# Side-chain edits in an antibody Fv against a chlamydial lipoyl-binding domain

A binder at this site has to pair with exposed strand backbone and cover nonpolar side chains while accommodating the charged groups, mostly acidic, that lie among them. The target is the lipoyl-binding domain of the glycine cleavage system H-like protein from Chlamydia trachomatis serovar D. All structures and binding outcomes here are computed rather than measured, and may be mistaken.

Target sequence: IVKLGLSSQMREHLGNILHIDLPSLGAFIKEGEKLCILESSKSAIEVLSPVSGEVLEVNTALEDDILPVNNATESEGWFVVLQ

Starting Fv: VH: EVQLVESGGGLVQPGGSLRLSCAASGFTFSDYYMNWVRQAPGKGLEWVGEIRIKKFSYTTHYAESVKGRFTISRDDSKNSLYLQMNSLKTEDTAVYYCARDEIEVFGNLRTPYGFDPWGQGTTVTVSS VL: DIVMTQTPLSLSVTPGQPASISCKSSQSRHASSIRKYLNWVLQKPGQSPQRLIYEWKNRSSGVPDRFSGSGSGTDFTLKISRVEAEDVGVYYCMQEYKPPTFGQGTKLEIK

The predicted pose of the binder on its target:
């Protein structure tokens, strides 16, 4: 079981995050494949999964309120839980 | 300068096989996803497939029209991309281009910027 | 697969006049993400394709500012404010969201 999100270093590299497209609950994601897509002020960014697993949880609140990704990146700003 | 040069095209009969090569120079080839795109005579562009980098186990993806018949591979030590084409059909007749997927990578973050550059193409003719 | 539909398929334009090419994505789901993978490619006569626009609106290096890209929802537009003789060729929209697909192409000619 792995909880995935941005590190503070990654968030600083990308700048301010404006939107996220999250995967579906129950989807199986292979290592190196697209986990989610972020929108920054500059560009779209693909977040590639570091591990293979099934999506057990999705932080759907981020689709309505992106602030935790920017302000609480390594705590409330998590994206998904994989198994 | 950044260059891609395809080779290996020619005339082949239906059911035959052919192997295309793409030689890369002027950039760190191993850092970039690579693609094959084809163009039938008088027609538009059609994506054939992609190959990813070593970090992602050189995973490949193919258009449905070629899946099971075509195999993309790469040799990073030779800065070379390959397309093995088997069970060729007349509808595979085309100019074949290799193209670099221009990307920015930071850890597990990828930012694609489209295909740039494209090679000059190599012609494959499948005919009785 | 996402189908990209271009209109018109052919344009004949007097030098100095504007041109506009439309491209429509078949998929409205995730449209805001798909537009970030929307590119325009030009193939001049006898040449290989070259990237013109990436991320629906950004010009590639060396592309004149008379070229502009825009888009909303599933609808994308490439505009040339003043067509010049060097602009002749076939223009393709393409998306690389998954898997990459191209529009049919729009042939631009000078008349």
């Amino acid at each position: 079981i792995v909880k995935l999100g941005l590190s503070s270093q990654m968030r600083e590299h990308l700048g301010n995050i404006l939107h996220i497209d999250l995967p579906s609950l129950g989807a199986f994601i292979k290592e190196g494949e697209k986990l989610c897509i972020l929108e920054s002020s500059k560009s779209a960014i693909e977040v590639l999964s570091p591990v293979s697993g099934e999506v057990l949880e999705v932080n759907t609140a981020l689709e309505d309120d992106i602030l935790p990704v920017n302000n609480a990146t390594e705590s409330e700003g998590w994206f998904v839980v994989l198994q | 300068e950044v260059q891609l040069v395809e080779s290996g095209g020619g005339l082949v009969q239906p059911g035959g096989s052919l192997r295309l090569s793409c030689a890369a120079s002027g950039f760190t080839f191993s850092d970039y996803y690579m693609n094959w795109v084809r163009q039938a005579p008088g027609k538009g562009l059609e994506w054939v497939g992609e190959i990813r980098i070593k970090k992602f186990s050189y995973t490949t993806h193919y258009a449905e029209s070629v899946k099971g018949r075509f195999t993309i591979s790469r040799d990073d030590s030779k800065n070379s991309l390959y397309l093995q084409m088997n069970s060729l059909k007349t509808e595979d007749t085309a100019v074949y281009y290799c193209a670099r997927d221009e990307i920015e990578v930071f850890g597990n973050l990828r930012t694609p910027y489209g295909f740039d550059p494209w090679g000059q193409g190599t012609t494959v003719t499948v005919s009785s | 697969d996402i189908v990209m539909t271009q209109t018109p398929l052919s344009l004949s334009v007097t030098p100095g006049q504007p041109a506009s090419i439309s491209c429509k994505s078949s998929q409205s789901r995730h449209a805001s993400s798909i537009r970030k993978y929307l590119n325009w490619v030009l193939q001049k006569p006898g040449q290989s394709p070259q990237r013109l626009i990436y991320e629906w609106k950004n010009r590639s290096s060396g592309v004149p500012d008379r070229f502009s890209g825009s888009g909303s929802g599933t609808d994308f537009t490439l505009k040339i404010s003043r067509v010049e003789a060097e602009d002749v060729g076939v223009y393709y929209c393409m998306q690389e969201y998954k898997p990459p697909t191209f529009g049919q192409g729009t042939k631009l000619e000078i008349k």

Numbering is sequential along each chain rather than by an antibody scheme. Binder residues carry the prefix VH or VL; unprefixed residues are the target's.

In the starting model, CDR-H3 runs along a target strand, with VH Asn108 and VH Arg110 making main-chain hydrogen bonds to Leu48 and Glu46. Between them, VH Leu109 rests against Met10, Leu14, Ile45 and Val47. CDR-H2 lies over Gly32 and Leu48, and CDR-L1 reaches Asp21, Glu39 and Glu46. Each trial is made from, and compared with, the best design so far.

## Trial 1: VH Phe106→Leu and VH Pro112→Lys

If VH Phe106→Leu and VH Pro112→Lys are made in CDR-H3, the Fv is predicted to bind far better. Phenylalanine touches Gln9, Met10 and His13 on a target helix, whereas leucine reaches only His13. Lysine, like proline, merely grazes Glu46. Its charge may suit that acidic neighbour, but the contacts do not explain so large a gain. Both edits are carried forward.

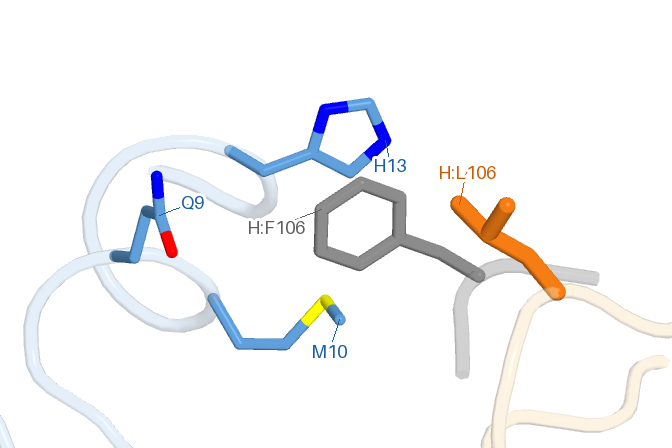
VH Phe106→Leu beside Gln9, Met10 and His13, with the old side chain gray, the new one orange and target residues blue. Throughout, dashed lines are the polar contacts of just the one model drawn; the description keeps to bonds found in a majority of the models.

## Trial 2: VH Phe56→Ile and VH Asn108→Val

For the variant with VH Phe56→Ile and VH Asn108→Val, predicted binding is far worse. Both original residues contact Leu48, and the CDR-H2 phenylalanine also covers Gly32. The variant cannot be placed reliably on the target, so its contacts are unknown. Neither edit can be blamed alone, and both are dropped.

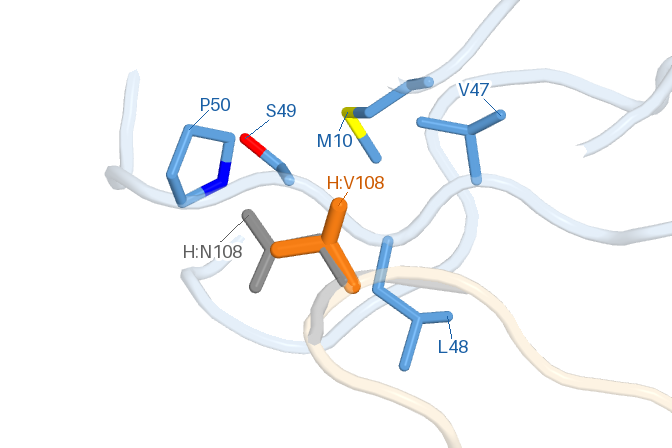
VH Asn108→Val with Met10, Val47, Leu48, Ser49 and Pro50.

## Trial 3: VL Arg29→Gly

Predicted binding after VL Arg29→Gly is essentially unchanged. This CDR-L1 arginine only brushes Ser24, and glycine makes no lasting contact. The hydrogen bond from VL His30 to Asp21 disappears without evident cost. Arginine stays.

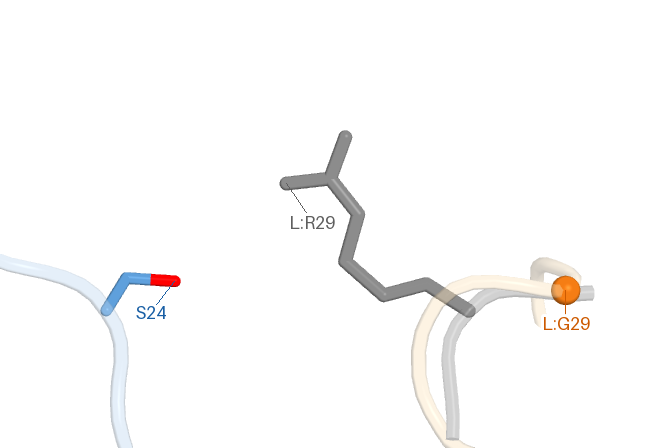
VL Arg29→Gly near Ser24.

## Trial 4: VH Phe56→Tyr and VH Asn108→Tyr

Together, VH Phe56→Tyr and VH Asn108→Tyr count as a loss for predicted binding. VH Tyr56 still covers Gly32 and Leu48, while VH Tyr108 keeps the main-chain bond to Leu48 and additionally reaches Pro50. These contacts leave the decline unexplained, and neither edit is kept.

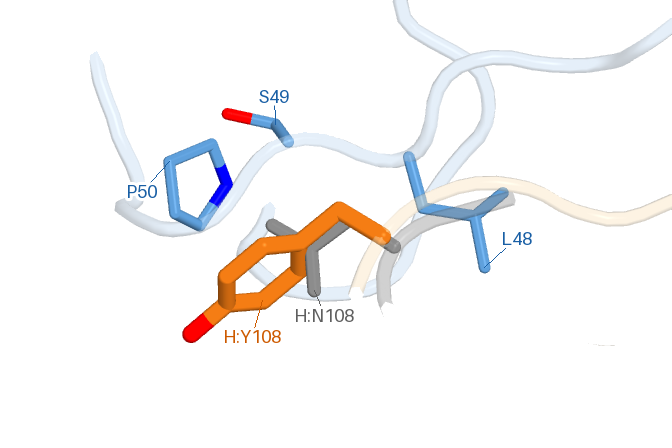
VH Asn108→Tyr beside Leu48, Ser49 and Pro50.

## Trial 5: VH Arg110→Tyr

The expected effect of VH Arg110→Tyr on affinity is strongly detrimental. Arginine pairs with the Glu46 backbone, forms a salt bridge with its carboxylate and leans on Leu48. Tyrosine yields no dependable bound arrangement, perhaps because a broad, rigid ring fits poorly against the strand. The edit is discarded.

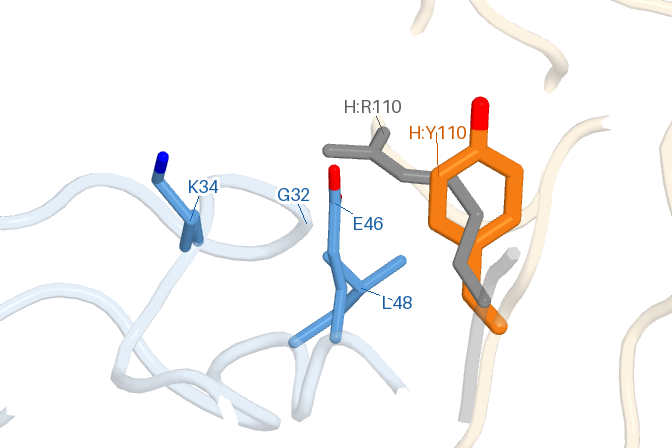
VH Arg110→Tyr among Gly32, Lys34, Glu46 and Leu48.

## Trial 6: VL His30→Lys and VL Tyr97→Arg

Modelled binding deteriorates after VL His30→Lys and VL Tyr97→Arg. Lysine exchanges a hydrogen bond to Asp21 for salt bridges with Asp21 and Glu63. In CDR-L3, arginine also pairs with Asp21, but loses tyrosine's contact with Ile37 and its backbone hydrogen bond to Lys34. Those losses, with repulsion from nearby Lys34, may outweigh the new ion pairs. Both edits are dropped.

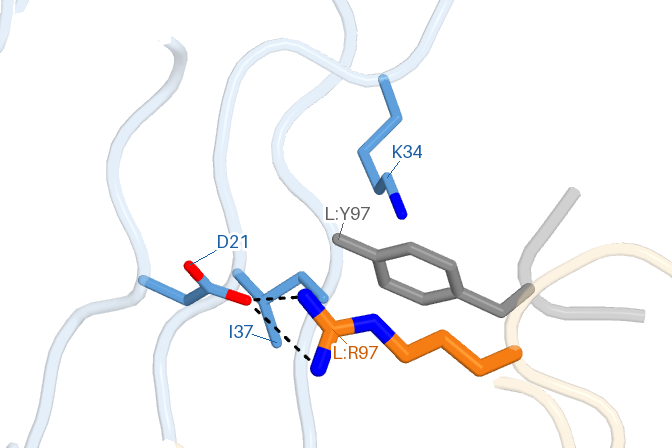
VL Tyr97→Arg with Asp21, Lys34 and Ile37.

## Trial 7: VH Leu106→Phe and VH Arg110→Val

If VH Leu106→Phe and VH Arg110→Val are made, the Fv is expected to bind far better. The restored ring reaches Met10 as well as His13. Valine keeps the main-chain bond to Glu46 and the contact with Leu48, while VH Lys112 takes over the salt bridge and VL Tyr37 lets go of Glu46. A compact nonpolar residue thus seems sufficient when a neighbour supplies the charge, although the two edits' contributions cannot be separated. Both are carried forward.

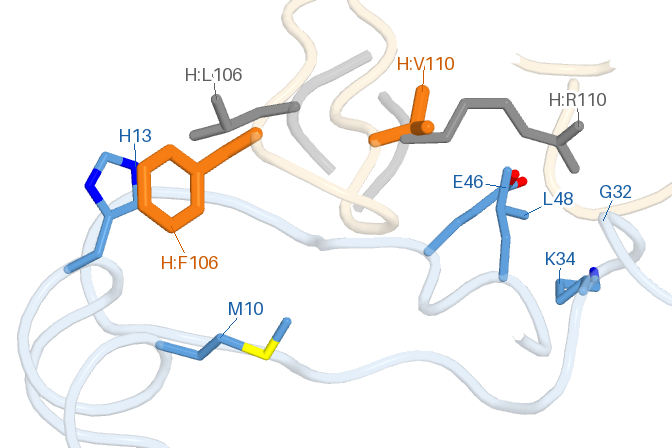
VH Arg110→Val and VH Leu106→Phe with Met10, His13, Glu46 and Leu48.

## Trial 8: VH Val110→Asp and VL Lys36→Asn

For the variant with VH Val110→Asp and VL Lys36→Asn, computed binding is far weaker. Aspartate retains the backbone pairing but leaves Leu48 and sets a negative charge beside Glu46. Asparagine still touches Ala44 but lacks lysine's salt bridge to Glu39. Either change plausibly spoils the charge match with this acidic surface, and neither is kept.

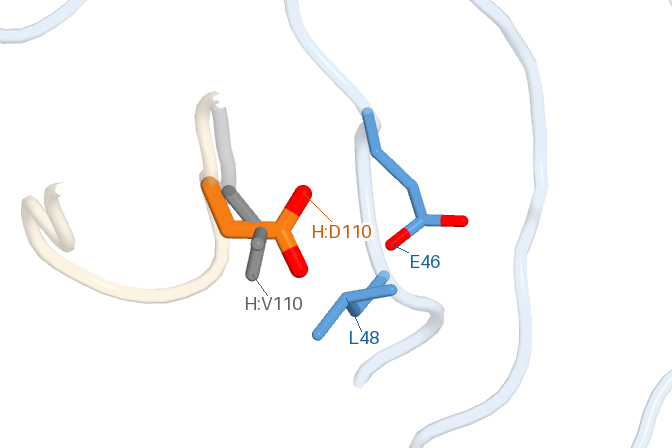
VH Val110→Asp beside Glu46 and Leu48.

## Trial 9: VH Thr111→Ile

Binding after VH Thr111→Ile is tentatively predicted to be unchanged. This CDR-H3 threonine skims Ser43, Ala44 and Ile45, and isoleucine settles more fully against Ser43 and Ile45. The added contact brings no apparent benefit, so threonine stays.

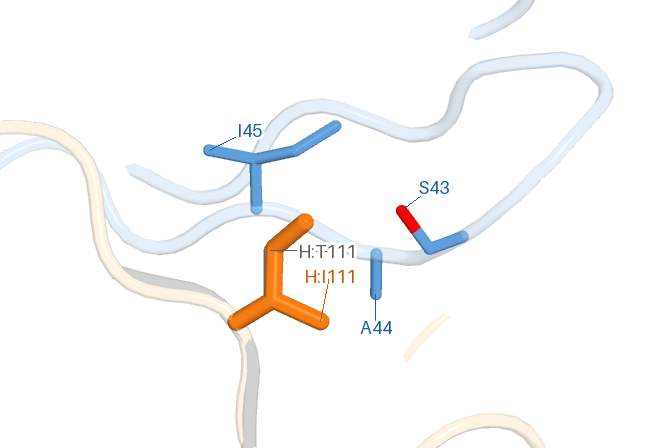
VH Thr111→Ile along Ser43, Ala44 and Ile45.

## Trial 10: VH Arg52→Tyr

VH Arg52→Tyr counts as a win for predicted binding. The CDR-H2 arginine bonds to the Gly32 backbone and forms a salt bridge with Glu33; tyrosine instead lies against Leu48. VH Thr59 now supplies a hydrogen bond to Gly32, and VH Phe56 regains the contact with Gly32 lost in trial 7. Covering the leucine while still satisfying the loop backbone may be worth more than the ion pair. The edit is carried forward.

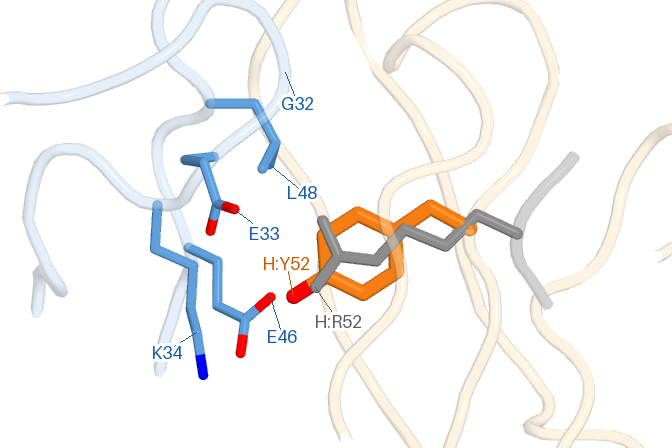
VH Arg52→Tyr among Gly32, Glu33, Lys34, Glu46 and Leu48.

## Trial 11: VH Asn108→Gln

No effect on affinity is expected from VH Asn108→Gln. Glutamine preserves asparagine's main-chain and side-chain hydrogen bonds to the Leu48 backbone and extends to Pro50. Either amide appears to serve, and asparagine is retained.

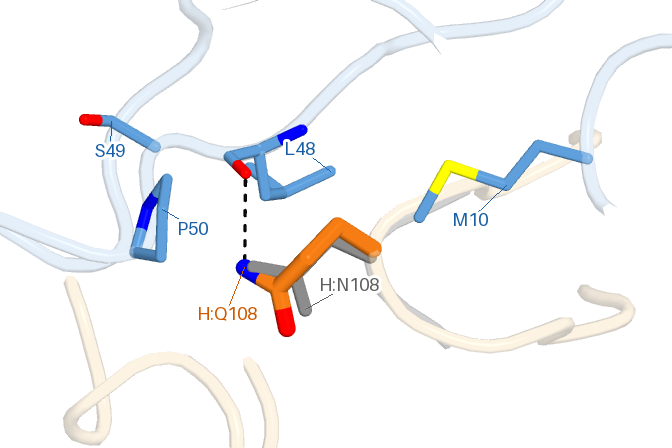
VH Asn108→Gln with Met10, Leu48, Ser49 and Pro50.

## Trial 12: VH Asn108→Gly and VH Lys112→Asn

Predicted binding deteriorates sharply after VH Asn108→Gly and VH Lys112→Asn. Glycine keeps the main-chain pairing with Leu48 but loses the side-chain hydrogen bond, and may loosen the loop. Replacing lysine removes a like charge near Lys34 but forfeits the salt bridge to Glu46. Either loss could be responsible, and both edits are rejected.

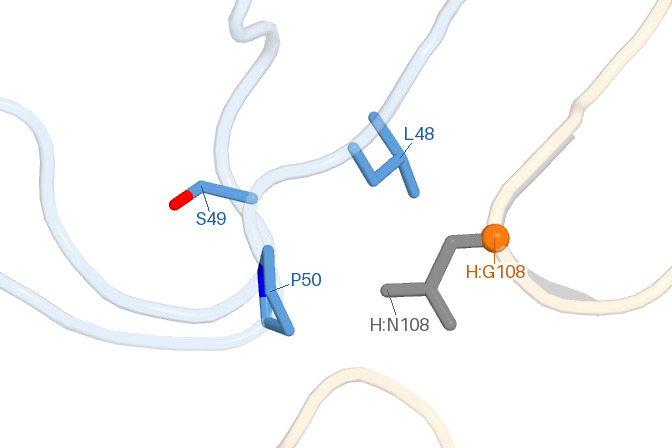
VH Asn108→Gly beside Leu48, Ser49 and Pro50.

## Trial 13: VH Phe56→Leu and VL Arg29→Pro

If VH Phe56→Leu and VL Arg29→Pro are made, the Fv is predicted to bind far worse. Leucine holds Leu48 but not Gly32, and neighbouring VH Tyr52 and VH Thr59 lose their respective contacts with those residues. Proline removes the salt bridge that VL Arg29 makes with Glu63 in the best design so far, and may distort CDR-L1. The cost could arise in either chain; neither edit is kept.

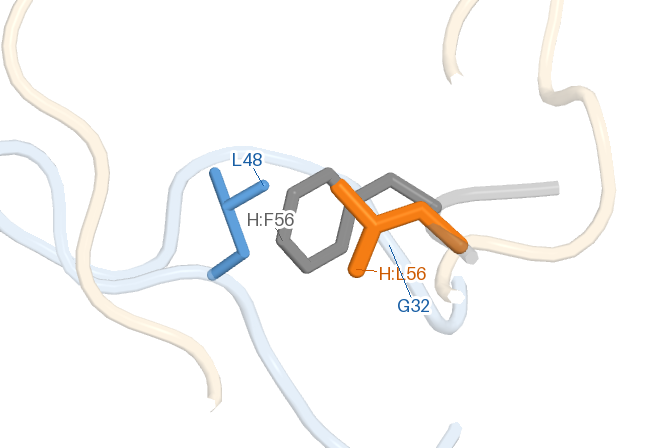
VH Phe56→Leu with Gly32 and Leu48.

## Trial 14: VL Ser32→Arg

For the VL Ser32→Arg variant, the modelled interface binds worse. Arginine replaces serine's hydrogen bond to Glu39 with a salt bridge and also touches His19. However, VL His30 leaves Asp21, and VH Phe56 and VH Thr59 leave Gly32, suggesting that the longer side chain shifts the fit elsewhere. Serine stays.

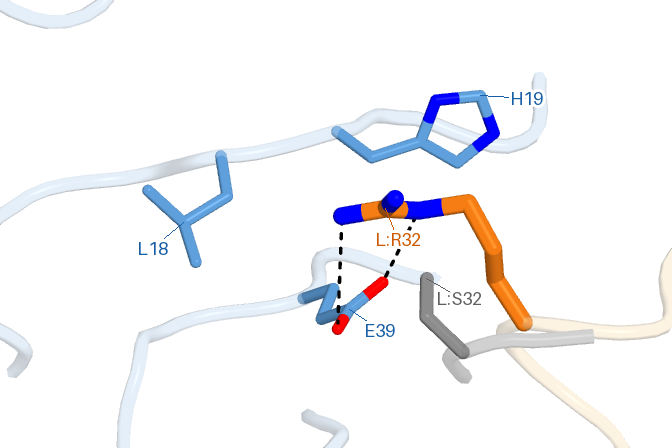
VL Ser32→Arg near Leu18, His19 and Glu39.

## Trial 15: VH Phe56→His

Computed binding after VH Phe56→His is about the same. Histidine stays against Leu48 but gives up Gly32, while VH Tyr52 gains a hydrogen bond to Glu46. A smaller flat ring seems adequate here, perhaps helped by that compensation. Phenylalanine is retained.

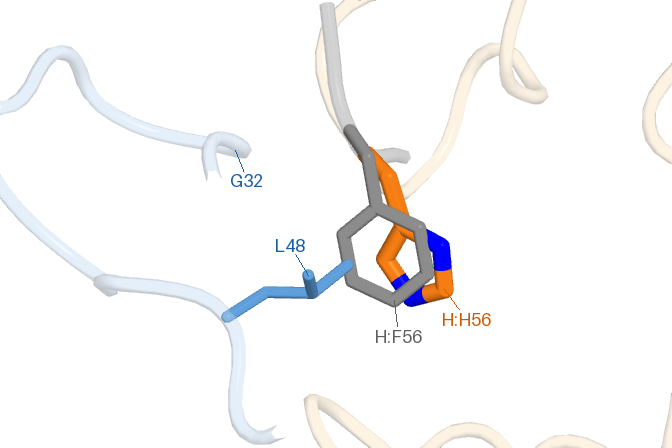
VH Phe56→His with Gly32 and Leu48.

## Trial 16: VH Thr111→Val

VH Thr111→Val counts as neutral for predicted binding. Exchanging the hydroxyl for a methyl turns a glancing approach to Ser43 into a firmer contact. As with isoleucine, the position appears indifferent to the choice of β-branched side chain, and threonine stays.

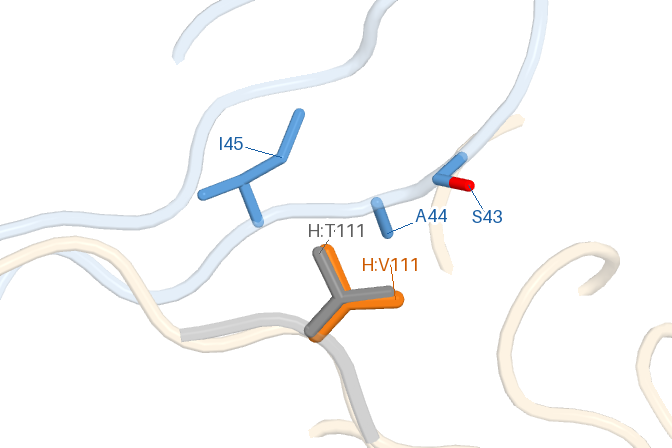
VH Thr111→Val along Ser43, Ala44 and Ile45.

## Trial 17: VL Tyr37→Phe

No change in affinity is expected from VL Tyr37→Phe. The CDR-L1 ring loses its hydrogen bond to the Ala44 backbone, remains against that residue and gains contact with Ile37. The hydroxyl may be dispensable, or the new contact may offset its loss. The edit is not adopted.

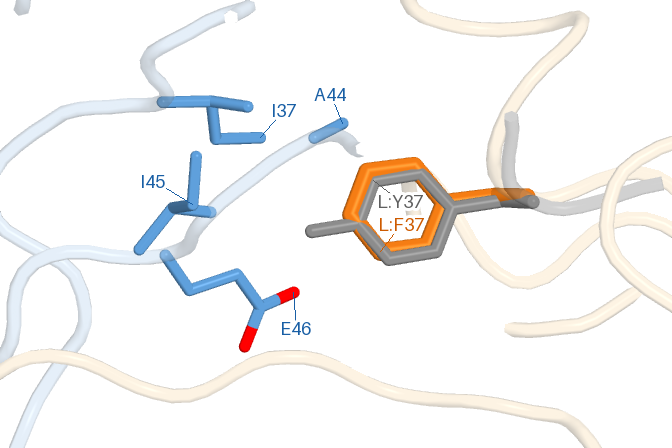
VL Tyr37→Phe among Ile37, Ala44, Ile45 and Glu46.

## The design with VH Arg52→Tyr, VH Arg110→Val and VH Pro112→Lys

The best design overall is that of trial 10, which differs from the start by these three edits. It is predicted to bind far better than the starting Fv, and its interface is modelled with confidence.

Final Fv: VH: EVQLVESGGGLVQPGGSLRLSCAASGFTFSDYYMNWVRQAPGKGLEWVGEIYIKKFSYTTHYAESVKGRFTISRDDSKNSLYLQMNSLKTEDTAVYYCARDEIEVFGNLVTKYGFDPWGQGTTVTVSS VL: DIVMTQTPLSLSVTPGQPASISCKSSQSRHASSIRKYLNWVLQKPGQSPQRLIYEWKNRSSGVPDRFSGSGSGTDFTLKISRVEAEDVGVYYCMQEYKPPTFGQGTKLEIK

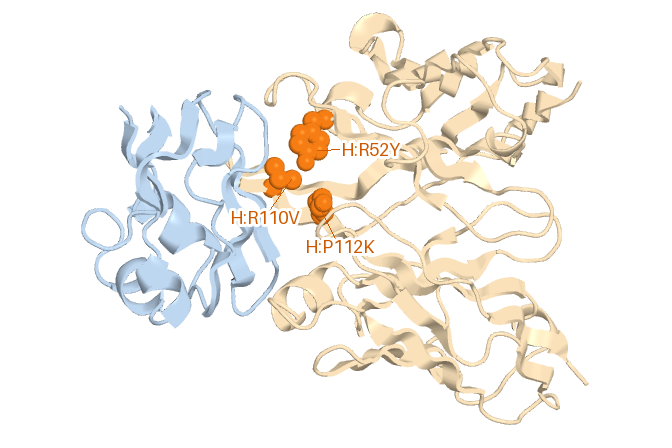
The final complex, with the target pale blue, the binder pale orange and side chains that differ from the start as orange spheres.

## What this target wants from a binder

The predictions favour a CDR-H3 that pairs with the backbone of Glu46 and Leu48, with an amide at VH 108, a compact nonpolar residue at VH 110 and lysine at VH 112 to meet the Glu46 charge. Much of this evidence comes from paired edits. VH Phe106 and VH Leu109 cover the patch around Met10, although the leucine is never varied.

In CDR-H2, the models favour rings around Leu48: tyrosine at VH 52, and phenylalanine or histidine at VH 56. The light chain meets the acidic rim, with VL Ser32 and VL Lys36 at Glu39, and VL Tyr97 and VL Lys98 at Asp21. VH 111 and VL 37 tolerate conservative changes.

The predictions argue against tyrosine at VH 110 and arginine at VL 32. Less certainly, because the edits are paired, they disfavour an acid beside Glu46, arginine at VL 97 near Lys34, aliphatic residues at VH 56 and loss of the VH 108 amide. Even on this acidic surface, an added salt bridge is no assurance of better predicted binding when existing contacts are lost with it.